# Editing a nanobody against a cyanobacterial DUF86 protein

The target is a DUF86 domain-containing protein from Cyanophyceae, and the sequence used may represent one domain of it.

Target sequence: MLPREPDYLEDMLEAAKLAQYFVNGIDWETFAQDLMRQAAVMRQFTIIGEAARRISPETQGLLTNIPWRKIIGMRNRLTHEYDDLDIQVVWDTVQIALPGLVNTLETILAEVNGEF

Starting nanobody: EVQLVESGGGLVQPGGSLRLSCAASGRSIRNYTLAWYRQAPGKGRELVAGITVLRRAKYADSVKGRFTISRDNAKNTLYLQMNSLRPEDTAVYYCAARESQINTDEPKERTPFDYWGQGTLVTVSS

In silico complex, binder last:
């Protein structure tokens, strides 16, 4: 509904791609020991969640392939429960969830920006 | 599967306004890209305005600033508000729909509009 919502979707896509870039070619053992890389990835998760939170419930209901509750929930955990966060979950999110999210966001934005 | 019926056409003087409606039935328009096309006598069909499932609208240059496309998913209806009408806007106006790929896992090449109304005539004349 809001005119800024395509911009927020683009922010989510850019941050998701950056998170993937930060771990490209990196194995779990390297990631688990690299506190700087961990922080960089978690920052991108926060950006994704902030942008997702700004998207209206109506638009979220139209975009059924985006896991809104998981995305916003991750941002909330990173903000409030940092010490309890399992870094394995961060790693698994990048490896398992982000490729699907990137593909979904690219599909949405192609439709929204495409010609009639 | 979706049926489209236009209404609201008629005779109007230059400078006047009309609001076209396109009532959809059979399926919800929620997942459809929607558009208005028009065809003047002896001419090809041209895009007037389109609106996506996220309500991003685009307009032909000839109608920008004068026409407003909108959709109401709850009423299953597409609208075209036409202001400052000119004689060159005289045409049969068609509502068109195509399924959005916004929620597909494997997007395909863009398809043409598959569903069309029968049209409503707009005449702008003194």
């Amino acid at each position: 509904m809001l005119p800024r919502e395509p911009d927020y979707l683009e922010d989510m896509l850019e941050a998701a791609k950056l998170a993937q870039y930060f771990v490209n070619g990196i194995d779990w053992e390297t990631f688990a020991q690299d506190l700087m890389r961990q922080a960089a990835v978690m920052r991108q998760f926060t950006i994704i969640g902030e942008a997702a939170r700004r998207i209206s419930p109506e638009t979220q209901g139209l975009l059924t392939n985006i896991p809104w509750r998981k995305i916003i929930g991750m941002r909330n955990r990173l903000t409030h429960e940092y010490d309890d966060l399992d870094i394995q979950v961060v790693w698994d999110t990048v490896q398992i969830a982000l490729p699907g999210l990137v593909n979904t966001l690219e599909t949405i934005l192609a439709e929204v920006n495409g010609e009639f | 599967e979706v049926q489209l019926v236009e209404s609201g056409g008629g005779l109007v003087q230059p400078g006047g306004s009309l609001r076209l409606s396109c009532a959809a039935s059979g399926r919800s328009i929620r997942n459809y890209t929607l558009a208005w096309y028009r065809q003047a006598p002896g001419k090809g069909r041209e895009l007037v305005a389109g609106i996506t499932v996220l309500r991003r609208a685009k307009y032909a240059d000839s109608v920008k600033g004068r026409f407003t496309i909108s959709r109401d998913n709850a009423k299953n209806t597409l609208y075209l508000q036409m202001n400052s009408l000119r004689p060159e806007d005289t045409a049969v106006y068609y509502c068109a729909a195509r399924e959005s790929q916004i929620n597909t896992d494997e997007p395909k090449e863009r398809t043409p509009f598959d569903y069309w109304g029968q049209g409503t005539l707009v005449t702008v004349s003194s």

The site comprises the target's helix around P6, the helix end and loop from E58 to N65, and the C-terminal helix and tail ending at F116. The starting nanobody meets it with all three complementarity-determining regions (CDRs) and framework residue L47. Numbering is sequential along each chain and follows no antibody scheme.

All structures and binding changes described here are computed predictions, not laboratory measurements. Each candidate is made from, and compared with, the parent sequence, meaning the best design up to that point.

## T104A

T104A in CDR3 leaves computed binding about the same. Threonine only grazes target N65 and T107, while the alanine's backbone hydrogen-bonds to N65. The threonine side chain appears dispensable, but the edit is not kept.

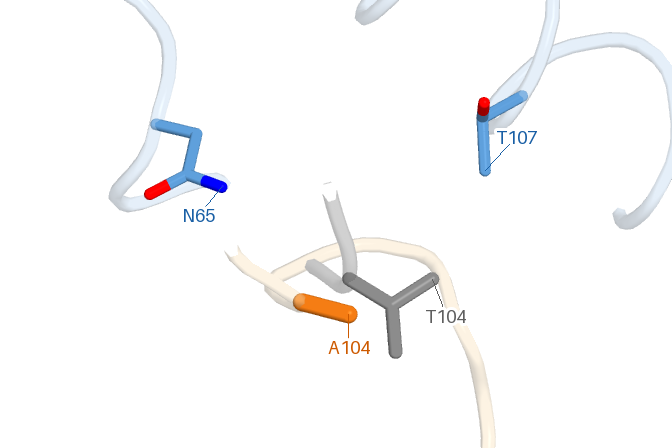
T104A beside target N65 and T107, with the old side chain gray, the new one orange and target residues blue. In every panel, a dashed line is a polar contact in that particular model; some don't hold up in repeat predictions, and the text doesn't count them.

## D105P

With D105P in CDR3, computed binding goes down and the parent sequence stands. Aspartate's hydrogen bond to target N65 gives way to faint contact with target N65 and N103. Proline has no polar side-chain group and restricts the backbone, and either property could be responsible.

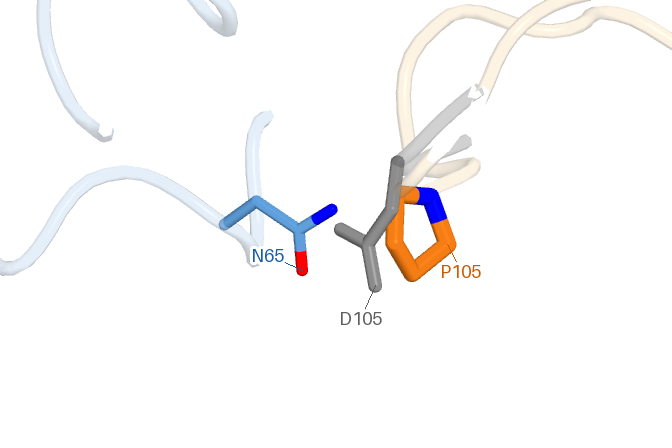
D105P next to target N65.

## T52W

The CDR2 edit T52W ranks about level with the parent sequence and is set aside. Threonine rests against target F116, whereas tryptophan also covers target E111, V112 and G114 and hydrogen-bonds to the E111 backbone. The backbone of binder Q101 gains a bond to E111 too, yet the broader contact brings no predicted advantage.

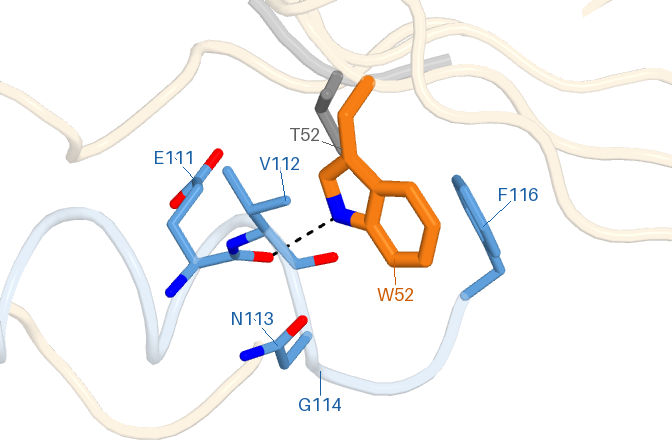
T52W among target E111, V112, N113, G114 and F116.

## T52G and I102V

Together, T52G in CDR2 and I102V in CDR3 are predicted to strengthen binding, and both enter the parent sequence. Glycine gives up most of the contact with target F116, while valine keeps isoleucine's partners, target L63, I108 and E111. Binder Q101 gains a backbone hydrogen bond to target E111. Smaller side chains may let the loops settle more comfortably, although neither edit can be credited alone.

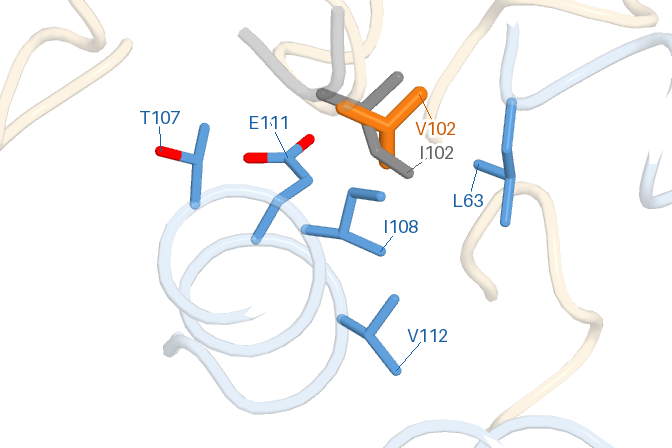
I102V with target L63, T107, I108, E111 and V112.

## R30S and E106D

Combining R30S in CDR1 with E106D in CDR3 gives a poorer predicted binder, which is dropped. Arginine hydrogen-bonds to the backbone of target E58, but serine finds no lasting partner, and binder Q101 loses its bond to target E111. Neither acid at binder position 106 steadily touches the target, so losing arginine's reach is the likelier, though unproven, cause.

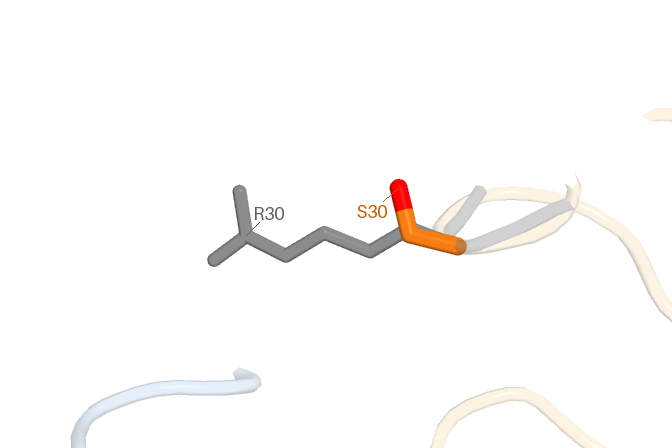
R30S, with the old binder superimposed on the new placement and no target residue near enough to draw.

## G52D

G52D in CDR2 ranks lower, so glycine stays. Both residues merely brush target F116, and binder R56 gains contact with target M1, which does not explain the decline. A carboxylate may be unwelcome near the target's acidic C-terminus.

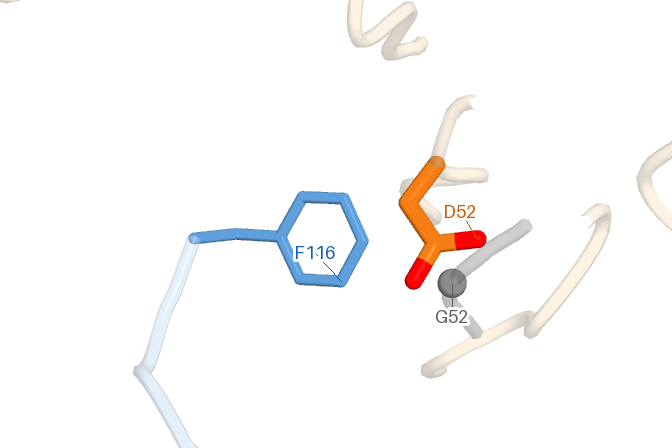
G52D beside target F116.

## I51W

The candidate carrying I51W in CDR2 is predicted to bind more weakly and is not retained. Either side chain only skims target F116. Binder R56 gains contact with target N113 and a hydrogen bond to the target G114 backbone, while binder Q101 loses its bond to target E111. The bulky ring may act indirectly by shifting the loops.

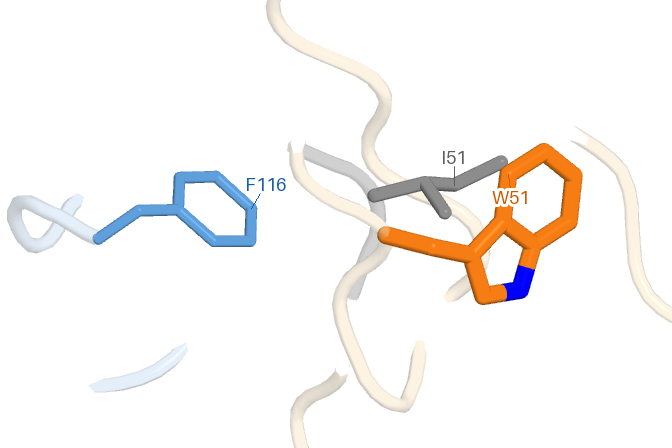
I51W near target F116.

## R110P

With R110P in CDR3, computed binding goes up, and the edit is carried forward. In the parent sequence this arginine has no stable target contact, and proline only lightly meets target E115. Binder D105, however, gains a backbone hydrogen bond to target N103. Proline plausibly helps by holding CDR3 in a suitable shape.

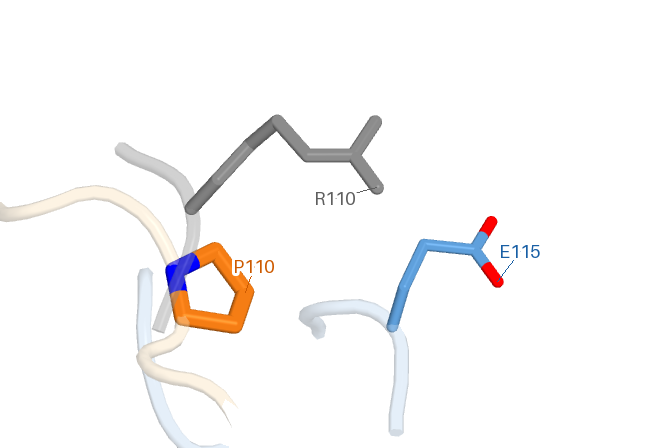
R110P beside target E115.

## R56H and D105Y

R56H in CDR2 with D105Y in CDR3 ranks far lower, and neither is kept. Histidine still lies against target V112 but trades arginine's hydrogen bond to target N113 for one to the target E111 backbone. Tyrosine leans on target N65, and the backbone bond to target N103 disappears. Binder V53 leaves target L62, and binder L54 moves from target P6 and V112 to M1 and L62, suggesting that the pair displaces CDR2.

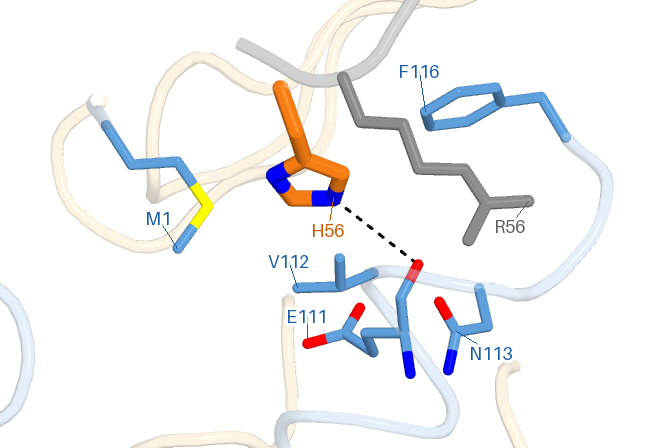
R56H with target M1, E111, V112, N113 and F116.

## D105P with P110 present

D105P, applied to the current parent sequence, is predicted to weaken binding and is discarded. Proline, which lacks an amide hydrogen, loses the backbone bond to target N103 and scarcely reaches target N65. Binder S100 gains a hydrogen bond to target E111, while binder R98 loses one to the backbone of target E115.

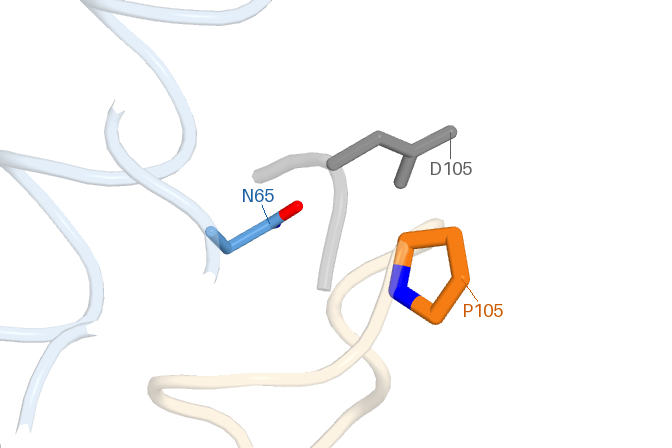
D105P near target N65, with the old binder superimposed on the new placement.

## P107D

P107D in CDR3 makes a much poorer predicted binder, so proline remains. Its ring sits against target T107 and A110, whereas aspartate holds no contact. Binder S100 bonds to target E111, but binder V53 and D105 lose their contacts with target L62 and N103, respectively. The edit probably sacrifices both nonpolar fit and loop rigidity while bringing negative charge near an acidic helix.

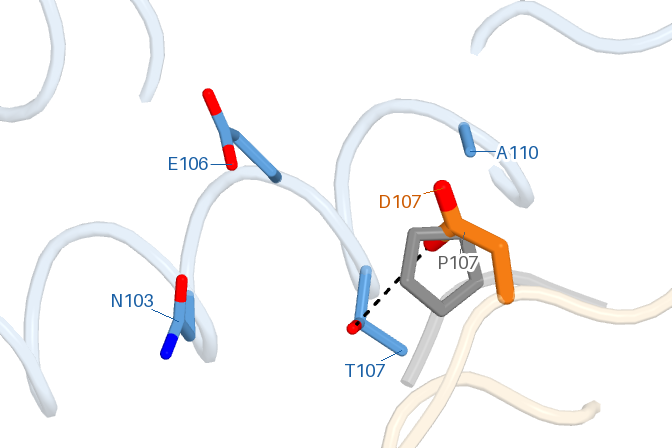
P107D with target N103, E106, T107 and A110.

## S100H and D105E

When CDR3 carries S100H and D105E, computed binding goes down sharply, and the parent sequence is unchanged. Serine hardly meets target E111, whereas histidine presses against it and hydrogen-bonds to the target T107 backbone. Glutamate keeps the backbone bond to target N103 and adds contact with target G100.

Binder V53 trades contact with target L62 for a backbone bond to target E111, and binder L54 again leaves target P6 and V112 for M1 and L62. This rearrangement may outweigh the local gains, though it cannot be assigned to either edit.

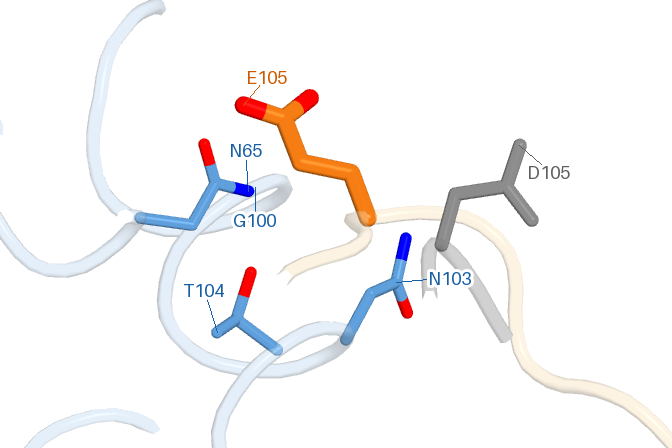
D105E with target N65, G100, N103 and T104.

## D105I

D105I in CDR3 ranks lower and is not adopted. Isoleucine loses the backbone bond to target N103 and makes no steady contact, although binder S100 bonds to target E111. Every replacement tried here accompanies a decline, suggesting that aspartate's short, polar side chain suits the loop.

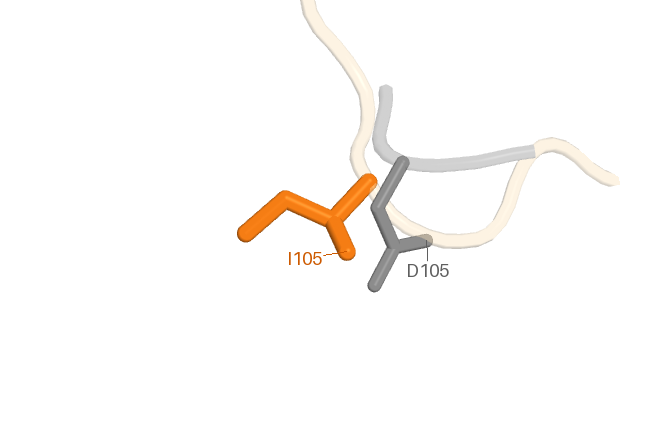
D105I, with no target residue near enough to draw.

## Q101Y

Q101Y in CDR3 is predicted to weaken binding greatly, so glutamine stays. Glutamine grazes target T107 and E111, and tyrosine only T107. The larger change is in CDR2, where binder V53 loses target L62 and binder L54 exchanges target P6 and V112 for M1 and L63. A residue with little direct contact may thus influence how the whole nanobody sits.

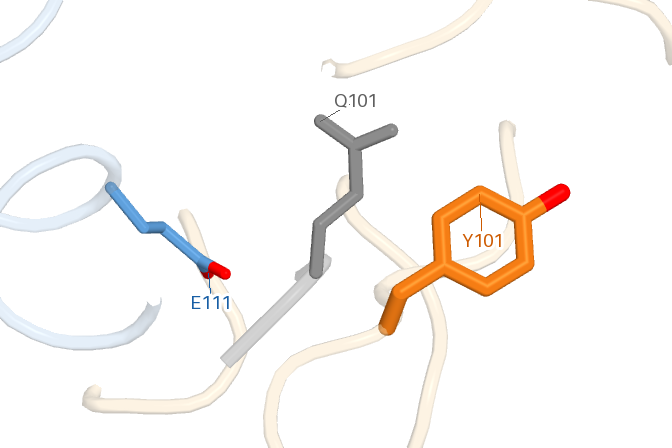
Q101Y beside target E111.

## N31R

N31R in CDR1 makes little difference to predicted binding and is not carried forward. Arginine lies against target L62, which asparagine only brushes, and binder S100 gains a hydrogen bond to target E111. The cost of ordering a long side chain may offset these gains.

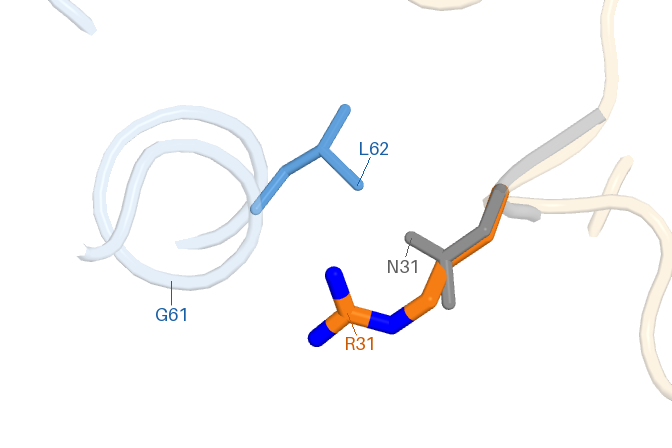
N31R near target G61 and L62.

## G52D and K58N

The CDR2 pair G52D and K58N ranks far lower and is dropped. In the parent sequence, lysine rests against target F116 and glycine just reaches it. The candidate cannot be placed reliably, so its contacts are unknown. G52D alone gives a smaller decline in an earlier parent sequence, which hints that losing lysine's long chain adds to the cost.

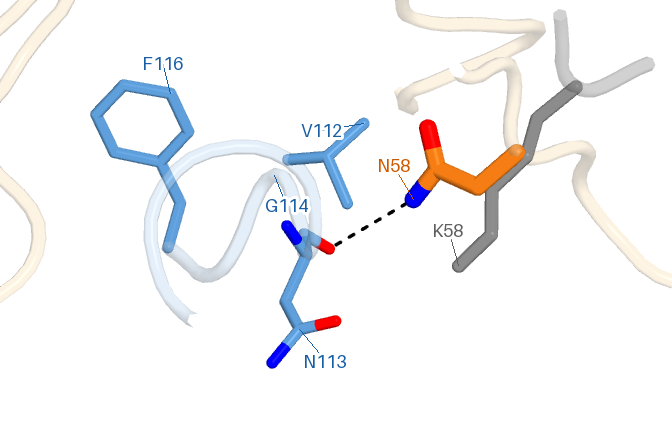
K58N with target V112, N113, G114 and F116.

## Q101N and N103W

With Q101N and N103W in CDR3, the nanobody is predicted to bind much more weakly, and neither edit is kept. In the parent sequence, binder N103 hydrogen-bonds to the backbone of target L62 and T64 and, through its own backbone, to target N65. Binder Q101 only skims target T107 and E111. The candidate's placement is too uncertain to assign contacts, but tryptophan probably cannot reproduce the bonds of a small amide that both donates and accepts.

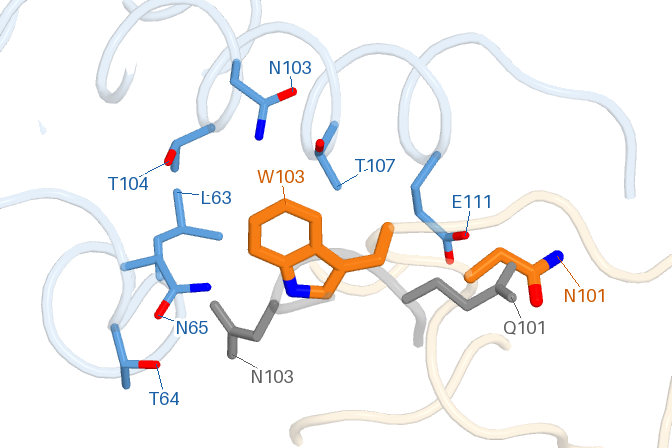
N103W and Q101N, superimposed on the earlier design's placement, with target L63, T64, N65, N103, T104, T107 and E111.

## T104A with G52, V102 and P110 present

T104A, applied to the current parent sequence, gives a better predicted binder and is kept. Both side chains lightly touch target N65 and T107, and binder R98 loses its hydrogen bond to the target E115 backbone, so the contacts do not explain the gain. Because the same edit is neutral in the starting nanobody, its value may depend on the intervening edits.

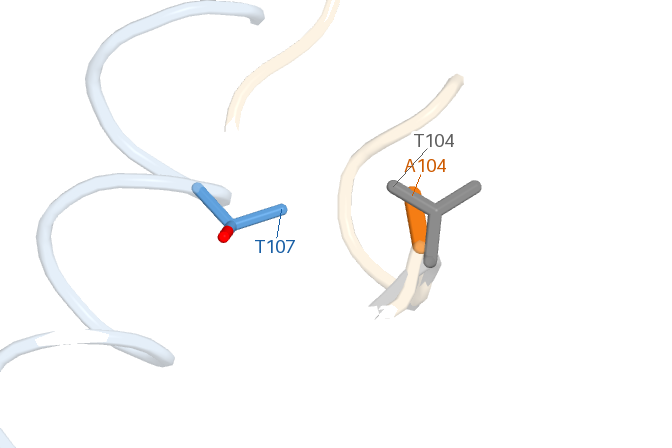
T104A beside target T107.

## T52G, I102V, T104A and R110P together

The best design overall carries these four edits. It ranks far higher than the starting nanobody, and its interface is predicted with confidence.

Final sequence: EVQLVESGGGLVQPGGSLRLSCAASGRSIRNYTLAWYRQAPGKGRELVAGIGVLRRAKYADSVKGRFTISRDNAKNTLYLQMNSLRPEDTAVYYCAARESQVNADEPKEPTPFDYWGQGTLVTVSS

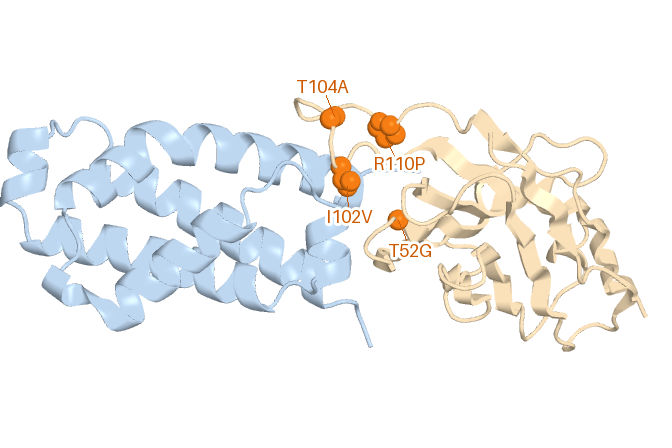
The final complex, with the target pale blue, the binder pale orange and the side chains that differ from the start as orange spheres.

The predictions favor a binder that covers the target's nonpolar patches. Binder T33, L47, K58 and F113 surround target F116, binder L54 and R56 cover target P6 and V112, and binder valines 53 and 102 meet target L62 and the L63–I108 patch, respectively.

Around these patches, the preferred design uses long basic side chains. Binder R30 reaches the target E58 backbone and binder K58 the backbone of target N113 and G114, while binder R56 and R98 form salt bridges with target D7 and E111, respectively. In CDR3, the predictions favor glutamine at 101, asparagine at 103 to bond with the target's backbone, alanine at 104, aspartate at 105 and prolines at 107 and 110.

They disfavor aspartate at binder positions 52 and 107, large aromatic rings at 51 and 101, and changes that draw binder L54 away from target P6 and V112. Added contact alone does not raise computed binding here. The gains come with small or rigid residues that leave the main anchors in place.